Reading a nanobody interface, substitution by substitution

The starting design is a 125-residue nanobody that sits against a largely helical surface of its target, an Aip3p/Bud6 N-terminal domain-containing protein from Agaricineae. Every structure and binding outcome here is a prediction, with no laboratory measurement behind it.

Target sequence: MYQSASSRSGESSPTNSTTYQNHDGYYSAAPPNVTNAVHSLLTSTKKLQQVLKLWSIEQASETDVSDLYVQIGHELNHTISAFAHYQIDVSEIHTIPAELRDVLEHCLSEEPSPEVVESFMPELRQVLYKLLKGLQSRRDVWKAAVRQQNNPYTQPLSPRSSR

Starting design: QVQLVETGGGLVQAGGSLRLSCAASGRARGLALMAWFRQAPGTEREFVALIKKDGSTEYADSVKGRFVISRDNDKNMAYLQMNSLKSEDTAIYYCGASYLYSFSGGDVPGQRFYWGQGTQVTVSS

Structure prediction before any mutation:
């Protein structure tokens, strides 16, 4: 389903903003906004820590945690795609969903309590820190790439390139 | 801790039907996902069907249109209605459960399921 056009759209839907094109295709959307993608993802990881604390006192359910985990996974994929548009590889964060699931599954398998959440929090923070560092190092690369695009005299396609 | 107990297995003729049940106890209310897997001798355990707490389902291609998974969240039960059974459906069927939904949009990670003991289904010709 989602693979022949390399579109981001999941189940048969080219859901990006786009200029209309006939033929079920979609036109190129505006370039992805890496800053917004990273912001959404990191905001969701902060929410995850809060929802776990609420779970520990039975003010949030395992379903609330699970929904946020799924949201983080989708936002991570969106962020990876946004960086890929600028040819920036973020392969070191591809493992984050599996690492996060492992921590959350073990935590949620216990009876809710503040002590349980505190015992898993160091491991959770280690996974989230890995995510943060991977994004920070790539955001600096992205900012430099955007700066290059805004200066036409540095385009490598010009045969007369002496600036 | 969650415990899972399967019932309803047995011997059935090809073309027949069986209904498997999985009862969850202990930390059962928090389960986001219940699933059925099966294992024939000499093979690895393979996915059959899953159901999320909201009722959405996924099936292996080999059972689509023949098997129906359902769950009763109030009773912490999952069911597998198996119709049009074939000899290749012969296996031990395991109930699995997890506190997190599967993430989609990438590879499905290795399963982190709590497992029952299994129930034998034998389909004779």
């Amino acid at each position: 389903m989602y693979q022949s056009a390399s579109s981001r759209s999941g189940e048969s839907s080219p859901t990006n903003s786009t200029t209309y094109q006939n033929h079920d295709g979609y036109y190129s959307a505006a370039p992805p906004n890496v800053t917004n993608a990273v912001h959404s993802l990191l905001t969701s990881t902060k929410k995850l820590q809060q929802v776990l604390k609420l779970w520990s006192i039975e003010q949030a359910s395992e379903t609330d945690v699970s929904d946020l985990y799924v949201q983080i996974g989708h936002e991570l994929n969106h962020t990876i795609s946004a960086f890929a548009h600028y040819q920036i590889d973020v392969s070191e964060i591809h493992t984050i969903p599996a690492e996060l699931r492992d921590v959350l599954e073990h935590c949620l398998s216990e009876e809710p309590s503040p002590e349980v959440v505190e015992s898993f929090m160091p491991e959770l923070r280690q996974v989230l820190y890995k995510l943060l560092k991977g994004l920070q190092s790539r955001r600096d690369v992205w900012k430099a790439a955007v700066r290059q695009q805004n200066n036409p005299y540095t385009q490598p396609l010009s045969p007369r390139s002496s600036r | 801790q969650v415990q899972l107990v399967e019932t309803g297995g047995g011997l059935v003729q090809a073309g027949g039907s069986l209904r498997l049940s999985c009862a969850a106890s202990g930390r059962a209310r928090g389960l986001a996902l219940m699933a059925w897997f099966r294992q024939a001798p000499g093979t690895e355990r393979e996915f059959v069907a899953l159901i999320k707490k909201d009722g959405s389902t996924e099936y292996a291609d080999s059972v689509k249109g023949r098997f129906v998974i359902s769950r009763d969240n109030d009773k912490n039960m999952a069911y597998l209605q198996m119709n049009s059974l074939k000899s290749e459906d012969t296996a031990i069927y395991y109930c699995g459960a997890s506190y997190l939904y599967s993430f989609s949009g990438g590879d499905v990670p290795g399963q982190r399921f709590y497992w029952g003991q299994g129930t034998q289904v034998t389909v004779s010709s």

Residues are numbered sequentially along each chain, not by an antibody scheme. The binder's CDR3 loop supplies most of the interface. Its Leu100 nestles among target Ser66, Tyr69, Arg101, Leu104, Glu105 and Leu108, while binder Tyr99, Tyr101 and Phe103 cover neighbouring surface. From CDR1, Arg27 forms a salt bridge with target Glu62. Each variant is made from, and compared with, the best design so far, called the parent.

Problem. What does L100Y, in CDR3, do to the design?

Solution. The variant ranks far lower. The leucine fitted between target Tyr69, Leu104 and their neighbours, whereas with tyrosine the binder cannot be placed reliably. The site probably lacks room for a rigid ring tipped with a hydroxyl.

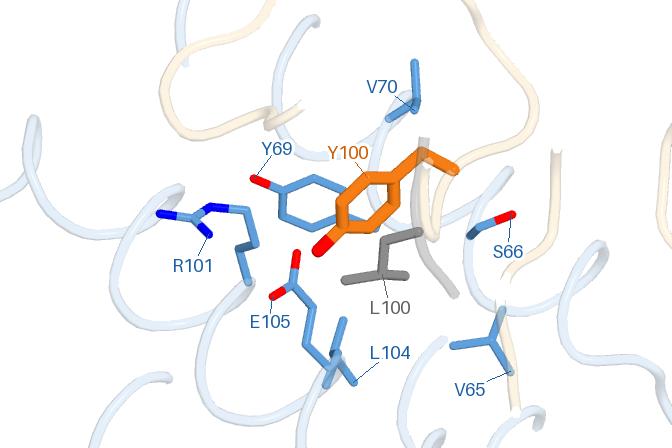
L100Y, with the old side chain in gray, the new one in orange and target residues, including Tyr69 and Leu104, in blue. The close-ups each come from a single predicted structure, whose polar contacts are dashed; some don't hold up in repeat predictions, and the text doesn't count them.

Problem. How does CDR3 respond when Y99F and Y101F remove its tyrosine hydroxyls at those positions?

Solution. The modelled interface deteriorates. Both binder residues keep their backbone hydrogen bonds, but the pose shifts, and position 99 loses target Leu108 while position 101 loses its packing against target Ser66 and Val70. Either substitution could be responsible.

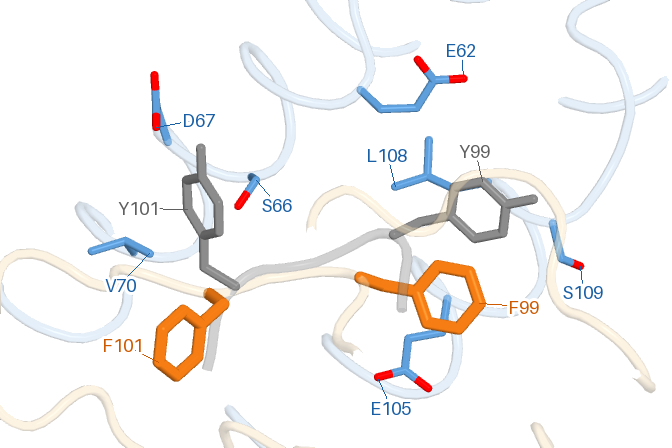
Y99F and Y101F beside target Ser66, Val70, Glu105 and Leu108.

Problem. What follows from combining R27Y in CDR1 with F103Q in CDR3?

Solution. This pair underperforms in silico. Binder Tyr27 hydrogen-bonds to target Glu62, but gives up arginine's salt bridge and its bonds to the backbone of target Leu108 and Glu110. Binder Gln103 only grazes the surface, where phenylalanine lay against target Tyr69, Gly73 and His74. Lost charge pairing and lost hydrophobic contact may both contribute.

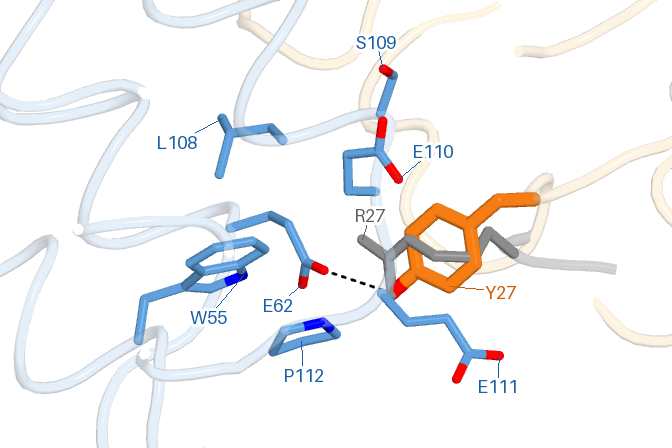
R27Y near target Glu62, Leu108, Ser109 and Glu110.

Problem. How does F113H, near the end of CDR3, fare?

Solution. It is predicted to bind better and becomes the parent. The phenylalanine had no lasting contact with the target, while histidine rests against target Glu105. A smaller, polar ring plausibly suits this acidic patch. The gain comes despite a shift in pose that costs binder Tyr99 and Tyr101 some packing.

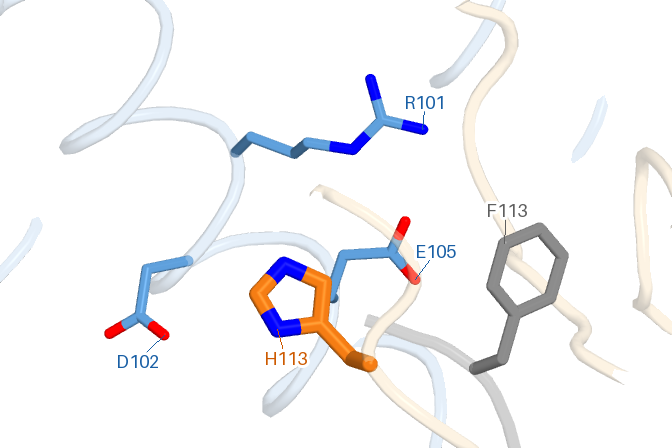
F113H with target Arg101, Asp102 and Glu105.

Problem. What happens when L100A shortens the binder's leucine to a methyl group?

Solution. Predicted binding is much worse, and no dependable pose emerges. Alanine cannot reach as far toward target Tyr69 and Leu104, so it probably leaves the leucine's site underfilled.

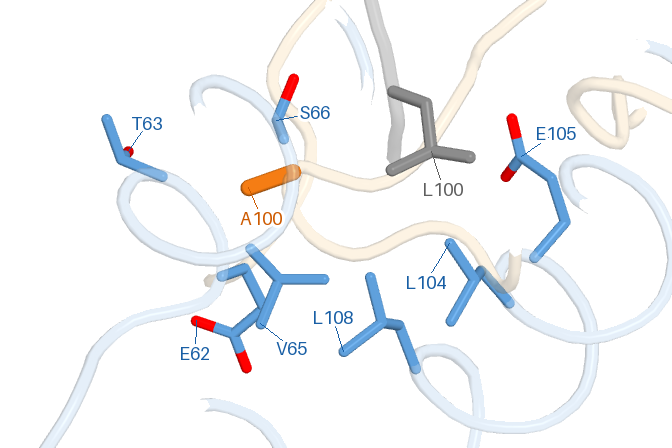
L100A, laid onto the parent's pose, with target Ser66, Leu104, Glu105 and Leu108.

Problem. With His113 in the binder, where does the pair Y99F and L100Y rank?

Solution. It ranks far lower than the parent. Binder Tyr99 and Leu100 both made backbone hydrogen bonds to target Glu105, but the variant's placement is too uncertain to show what replaces them. L100Y was very damaging alone, making it the likelier cause.

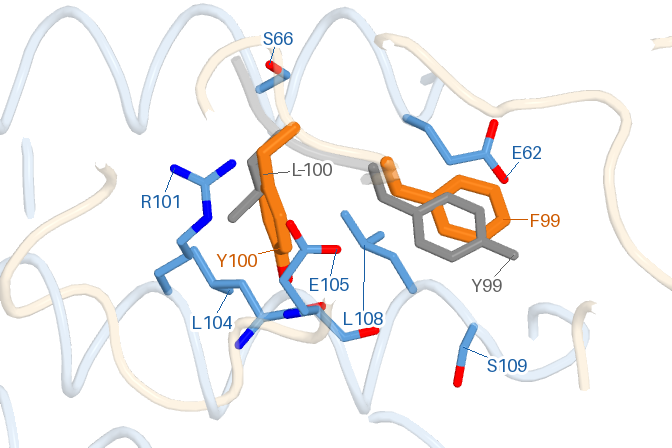
Y99F and L100Y, laid onto the parent's pose, near target Leu104, Glu105, Leu108 and Ser109.

Problem. What is the effect of E58Y in CDR2 together with S102A in CDR3?

Solution. The variant outperforms the parent in silico, and both substitutions are carried forward. Binder position 58 makes no sustained target contact before or after. Binder Ala102 brushes target Arg101, as serine did, and now target Val70 too, while binder Ser98 loses its hydrogen bonds to target Arg101 and Glu105. These contacts do not explain the gain.

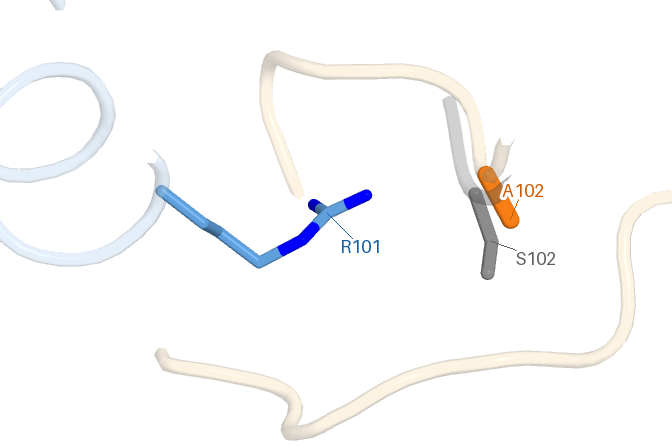
S102A beside target Arg101.

Problem. How do G30P in CDR1 and Y114T in CDR3 affect the interface?

Solution. The modelled interface deteriorates, and the binder adopts a different pose. Binder Tyr114 leaned on target Ser109 and hydrogen-bonded to it and to the backbone of target Glu105. The shorter threonine does none of this. Binder Pro30 also loses glycine's faint contact with target Glu62 and may constrain its loop, so the cause cannot be pinned to either substitution.

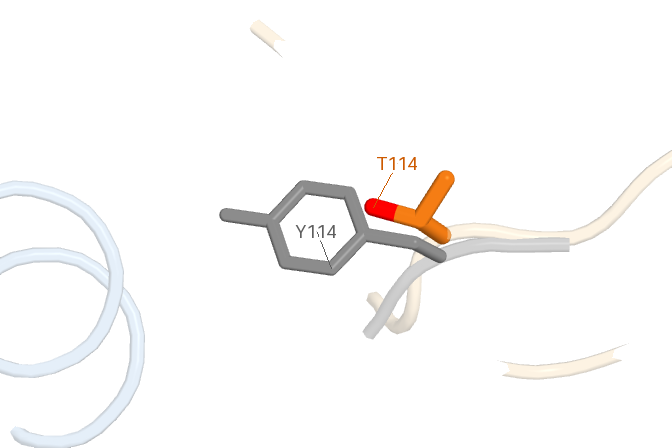
Y114T, with the parent laid onto the new pose and no target residue near enough to draw.

Problem. What comes of enlarging two side chains, with A32L in CDR1 and Q111W in CDR3?

Solution. The design ranks higher and takes over as parent. Where alanine only skimmed target Ser66, binder Leu32 presses against target Glu62 and Thr63. Binder Trp111 has no stable partner, its predecessor having only brushed the target. As the pose shifts, binder Ser98 regains its hydrogen bonds, and Leu100 picks up target Leu108 while losing target Val65 and a backbone bond to Glu105. The new leucine packing is a plausible contributor, though neither substitution is tested alone.

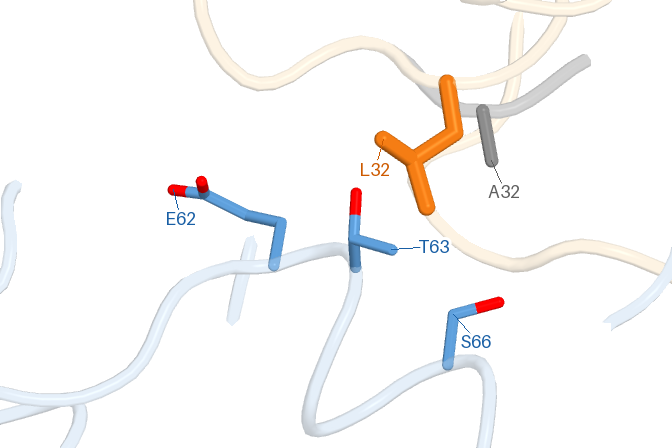
A32L with target Glu62, Thr63 and Ser66.

Problem. How does the binder respond to Y101P in CDR3?

Solution. It underperforms by a wide margin in silico. Binder Tyr101 hydrogen-bonded through its backbone to target Ser66 and Arg101. Proline keeps the bond to Arg101 and meets target Val70, but the Ser66 bond disappears and the pose moves. Proline has no backbone NH to donate and restricts loop shape, which probably accounts for the damage.

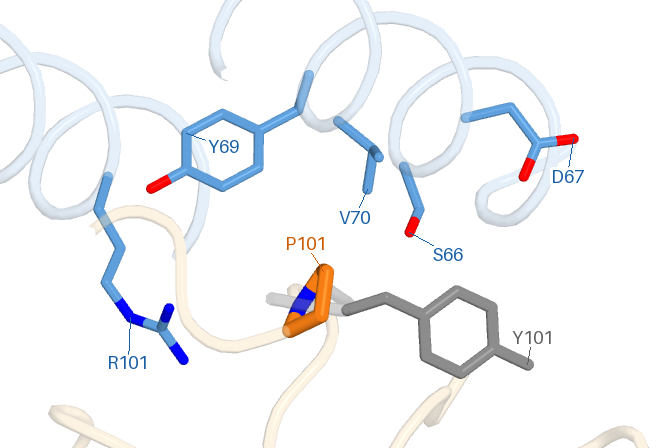
Y101P near target Ser66, Val70 and Arg101.

Problem. What about Y101H at the same position?

Solution. Predicted binding is essentially unchanged, and the parent stays. Histidine preserves the backbone bonds to target Ser66 and Arg101. Set beside the proline result, this suggests that the backbone matters more here than the particular ring.

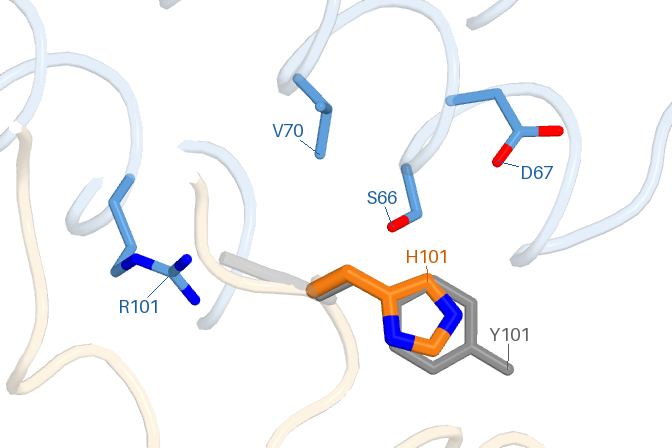
Y101H near target Ser66, Asp67, Val70 and Arg101.

Problem. What do the CDR3 substitutions G105I and P109I do together?

Solution. The modelled interface improves, and both pass into the parent. The old residues lightly touched target Asn77 and Arg101, and neither isoleucine holds a steady contact. Elsewhere, binder Asp107 settles against target Arg101, and binder His113 against target Asp102 and Glu105, although contacts from binder Phe103, Ser104 and Val108 are lost. The benefit may be indirect, through a reshaped loop.

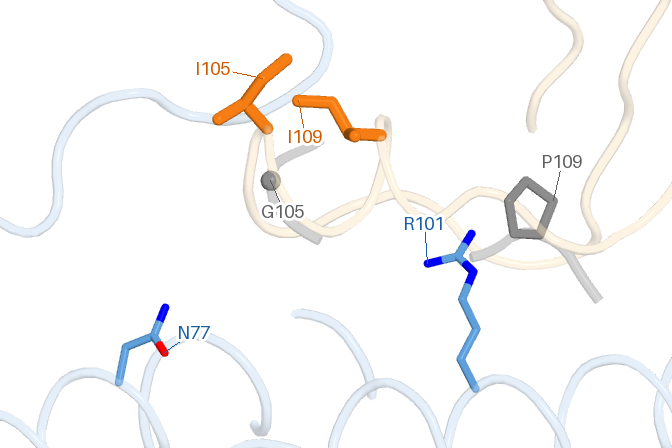
G105I and P109I with target Asn77 and Arg101.

Problem. How does a variant with R27K and L32Y, both in CDR1, compare?

Solution. It is predicted to bind worse. Binder Lys27 keeps the salt bridge with target Glu62 and the bond to the backbone of target Leu108, but loses target Glu110. Binder Tyr32 gives up leucine's packing against Glu62 and only grazes target Thr63 and Ser66. Arginine's broad guanidinium group may bridge this site better than lysine's amine, but the two effects cannot be separated.

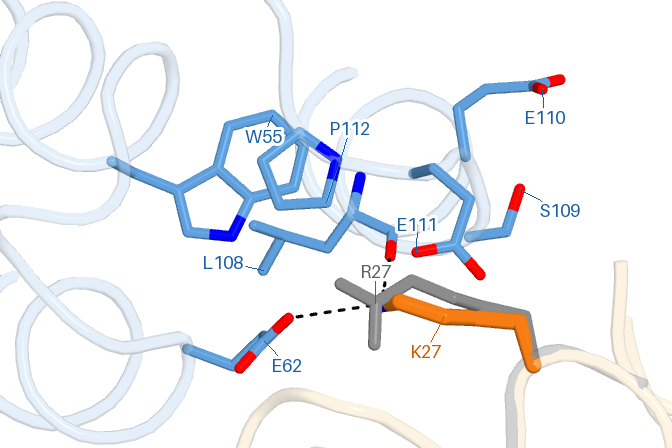
R27K with target Glu62, Leu108, Glu110 and Glu111.

Problem. What results from pairing L32F in CDR1 with Y99Q in CDR3?

Solution. The modelled interface deteriorates sharply. Binder Phe32 touches more than leucine did, adding target Thr63 and Ser66 to Glu62. Binder Gln99, however, loses tyrosine's backbone bond to target Glu105 and its close fit against target Leu108 and Ser109, and binder Leu100 also slips off Leu108. The contacts point toward the missing ring at 99, without excluding a cost from L32F.

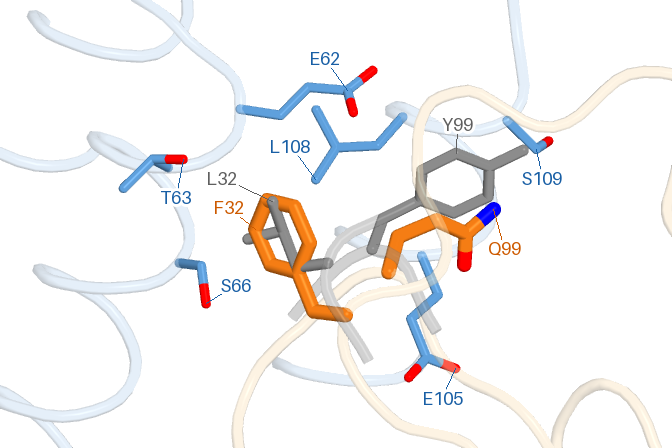
L32F and Y99Q among target Glu62, Ser66, Glu105 and Leu108.

Problem. Where does G30L, which adds a side chain in CDR1, leave the design?

Solution. The variant ranks lower. Binder Leu30 lies against target Glu62, which glycine scarcely reached, but the pose shifts. Binder Leu32 loses that same glutamate, and binder Arg27 loses its packing against target Ser109. The new side chain seems to compete with established contacts.

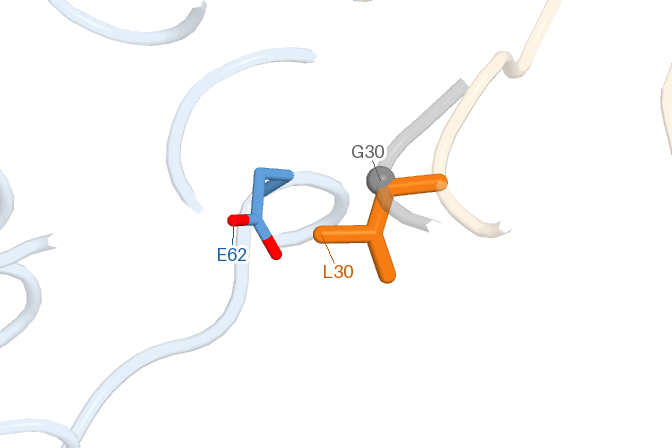
G30L beside target Glu62.

Problem. What is the outcome of L100P in CDR3?

Solution. The variant is predicted to bind far worse and has no trustworthy pose. The leucine packed from target Ser66 and Tyr69 across to Leu104 and Leu108, with a backbone bond to target Arg101. Proline likely fills this space poorly and may also distort the loop.

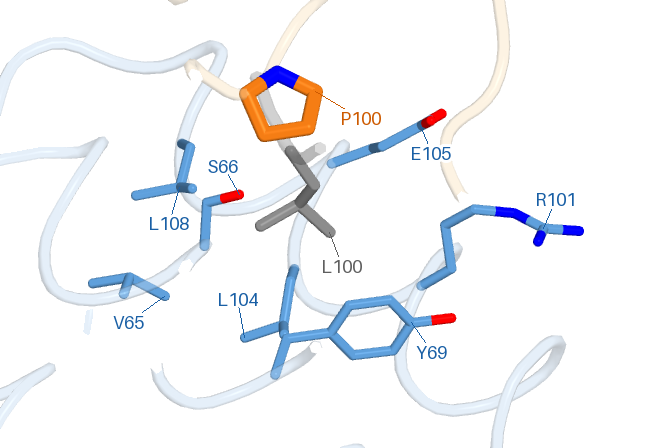
L100P with target Ser66, Tyr69, Arg101, Leu104 and Leu108.

The best design overall carries A32L, E58Y, S102A, G105I, P109I, Q111W and F113H. It ranks far higher than the start, and its interface is predicted with confidence.

Final design: QVQLVETGGGLVQAGGSLRLSCAASGRARGLLLMAWFRQAPGTEREFVALIKKDGSTYYADSVKGRFVISRDNDKNMAYLQMNSLKSEDTAIYYCGASYLYAFSIGDVIGWRHYWGQGTQVTVSS

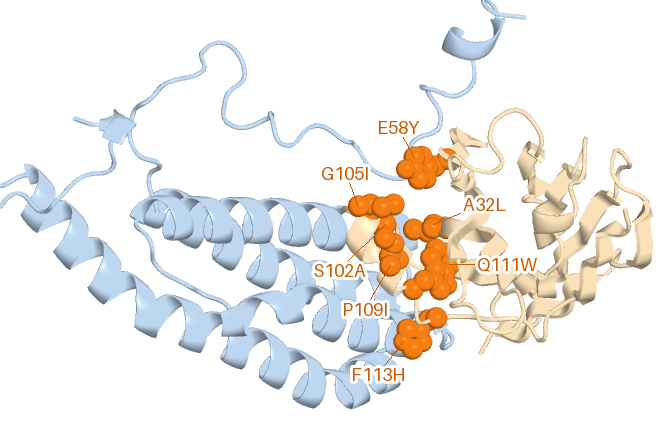
The whole final complex, with the target in pale blue, the binder in pale orange and side chains that differ from the start as orange spheres.

The predictions favor a binder built around Leu100, whose branched, hydrophobic side chain fits among target Tyr69, Leu104 and Leu108. Tyrosine, alanine and proline all rank far lower there. Beside it, binder position 101 needs a backbone able to bond to target Ser66 and Arg101: tyrosine or histidine serves, and proline is best avoided. Binder Tyr99, Phe103 and Tyr114 spread aromatic rings over the helices, while binder Arg27 links target Glu62 to the backbone of target Leu108 and Glu110. The evidence for keeping these four comes from paired substitutions, as does the preference for leucine at binder position 32.

Around this core, the models favor polar partners for charged target residues, with binder His113 at target Asp102 and Glu105, and binder Asp107 salt-bridged to target Arg101. They prefer glycine to leucine at binder position 30, and variants with an aromatic ring at 32 rank lower. Residues with little direct contact also appear to matter, perhaps by shaping the loop that carries the interface.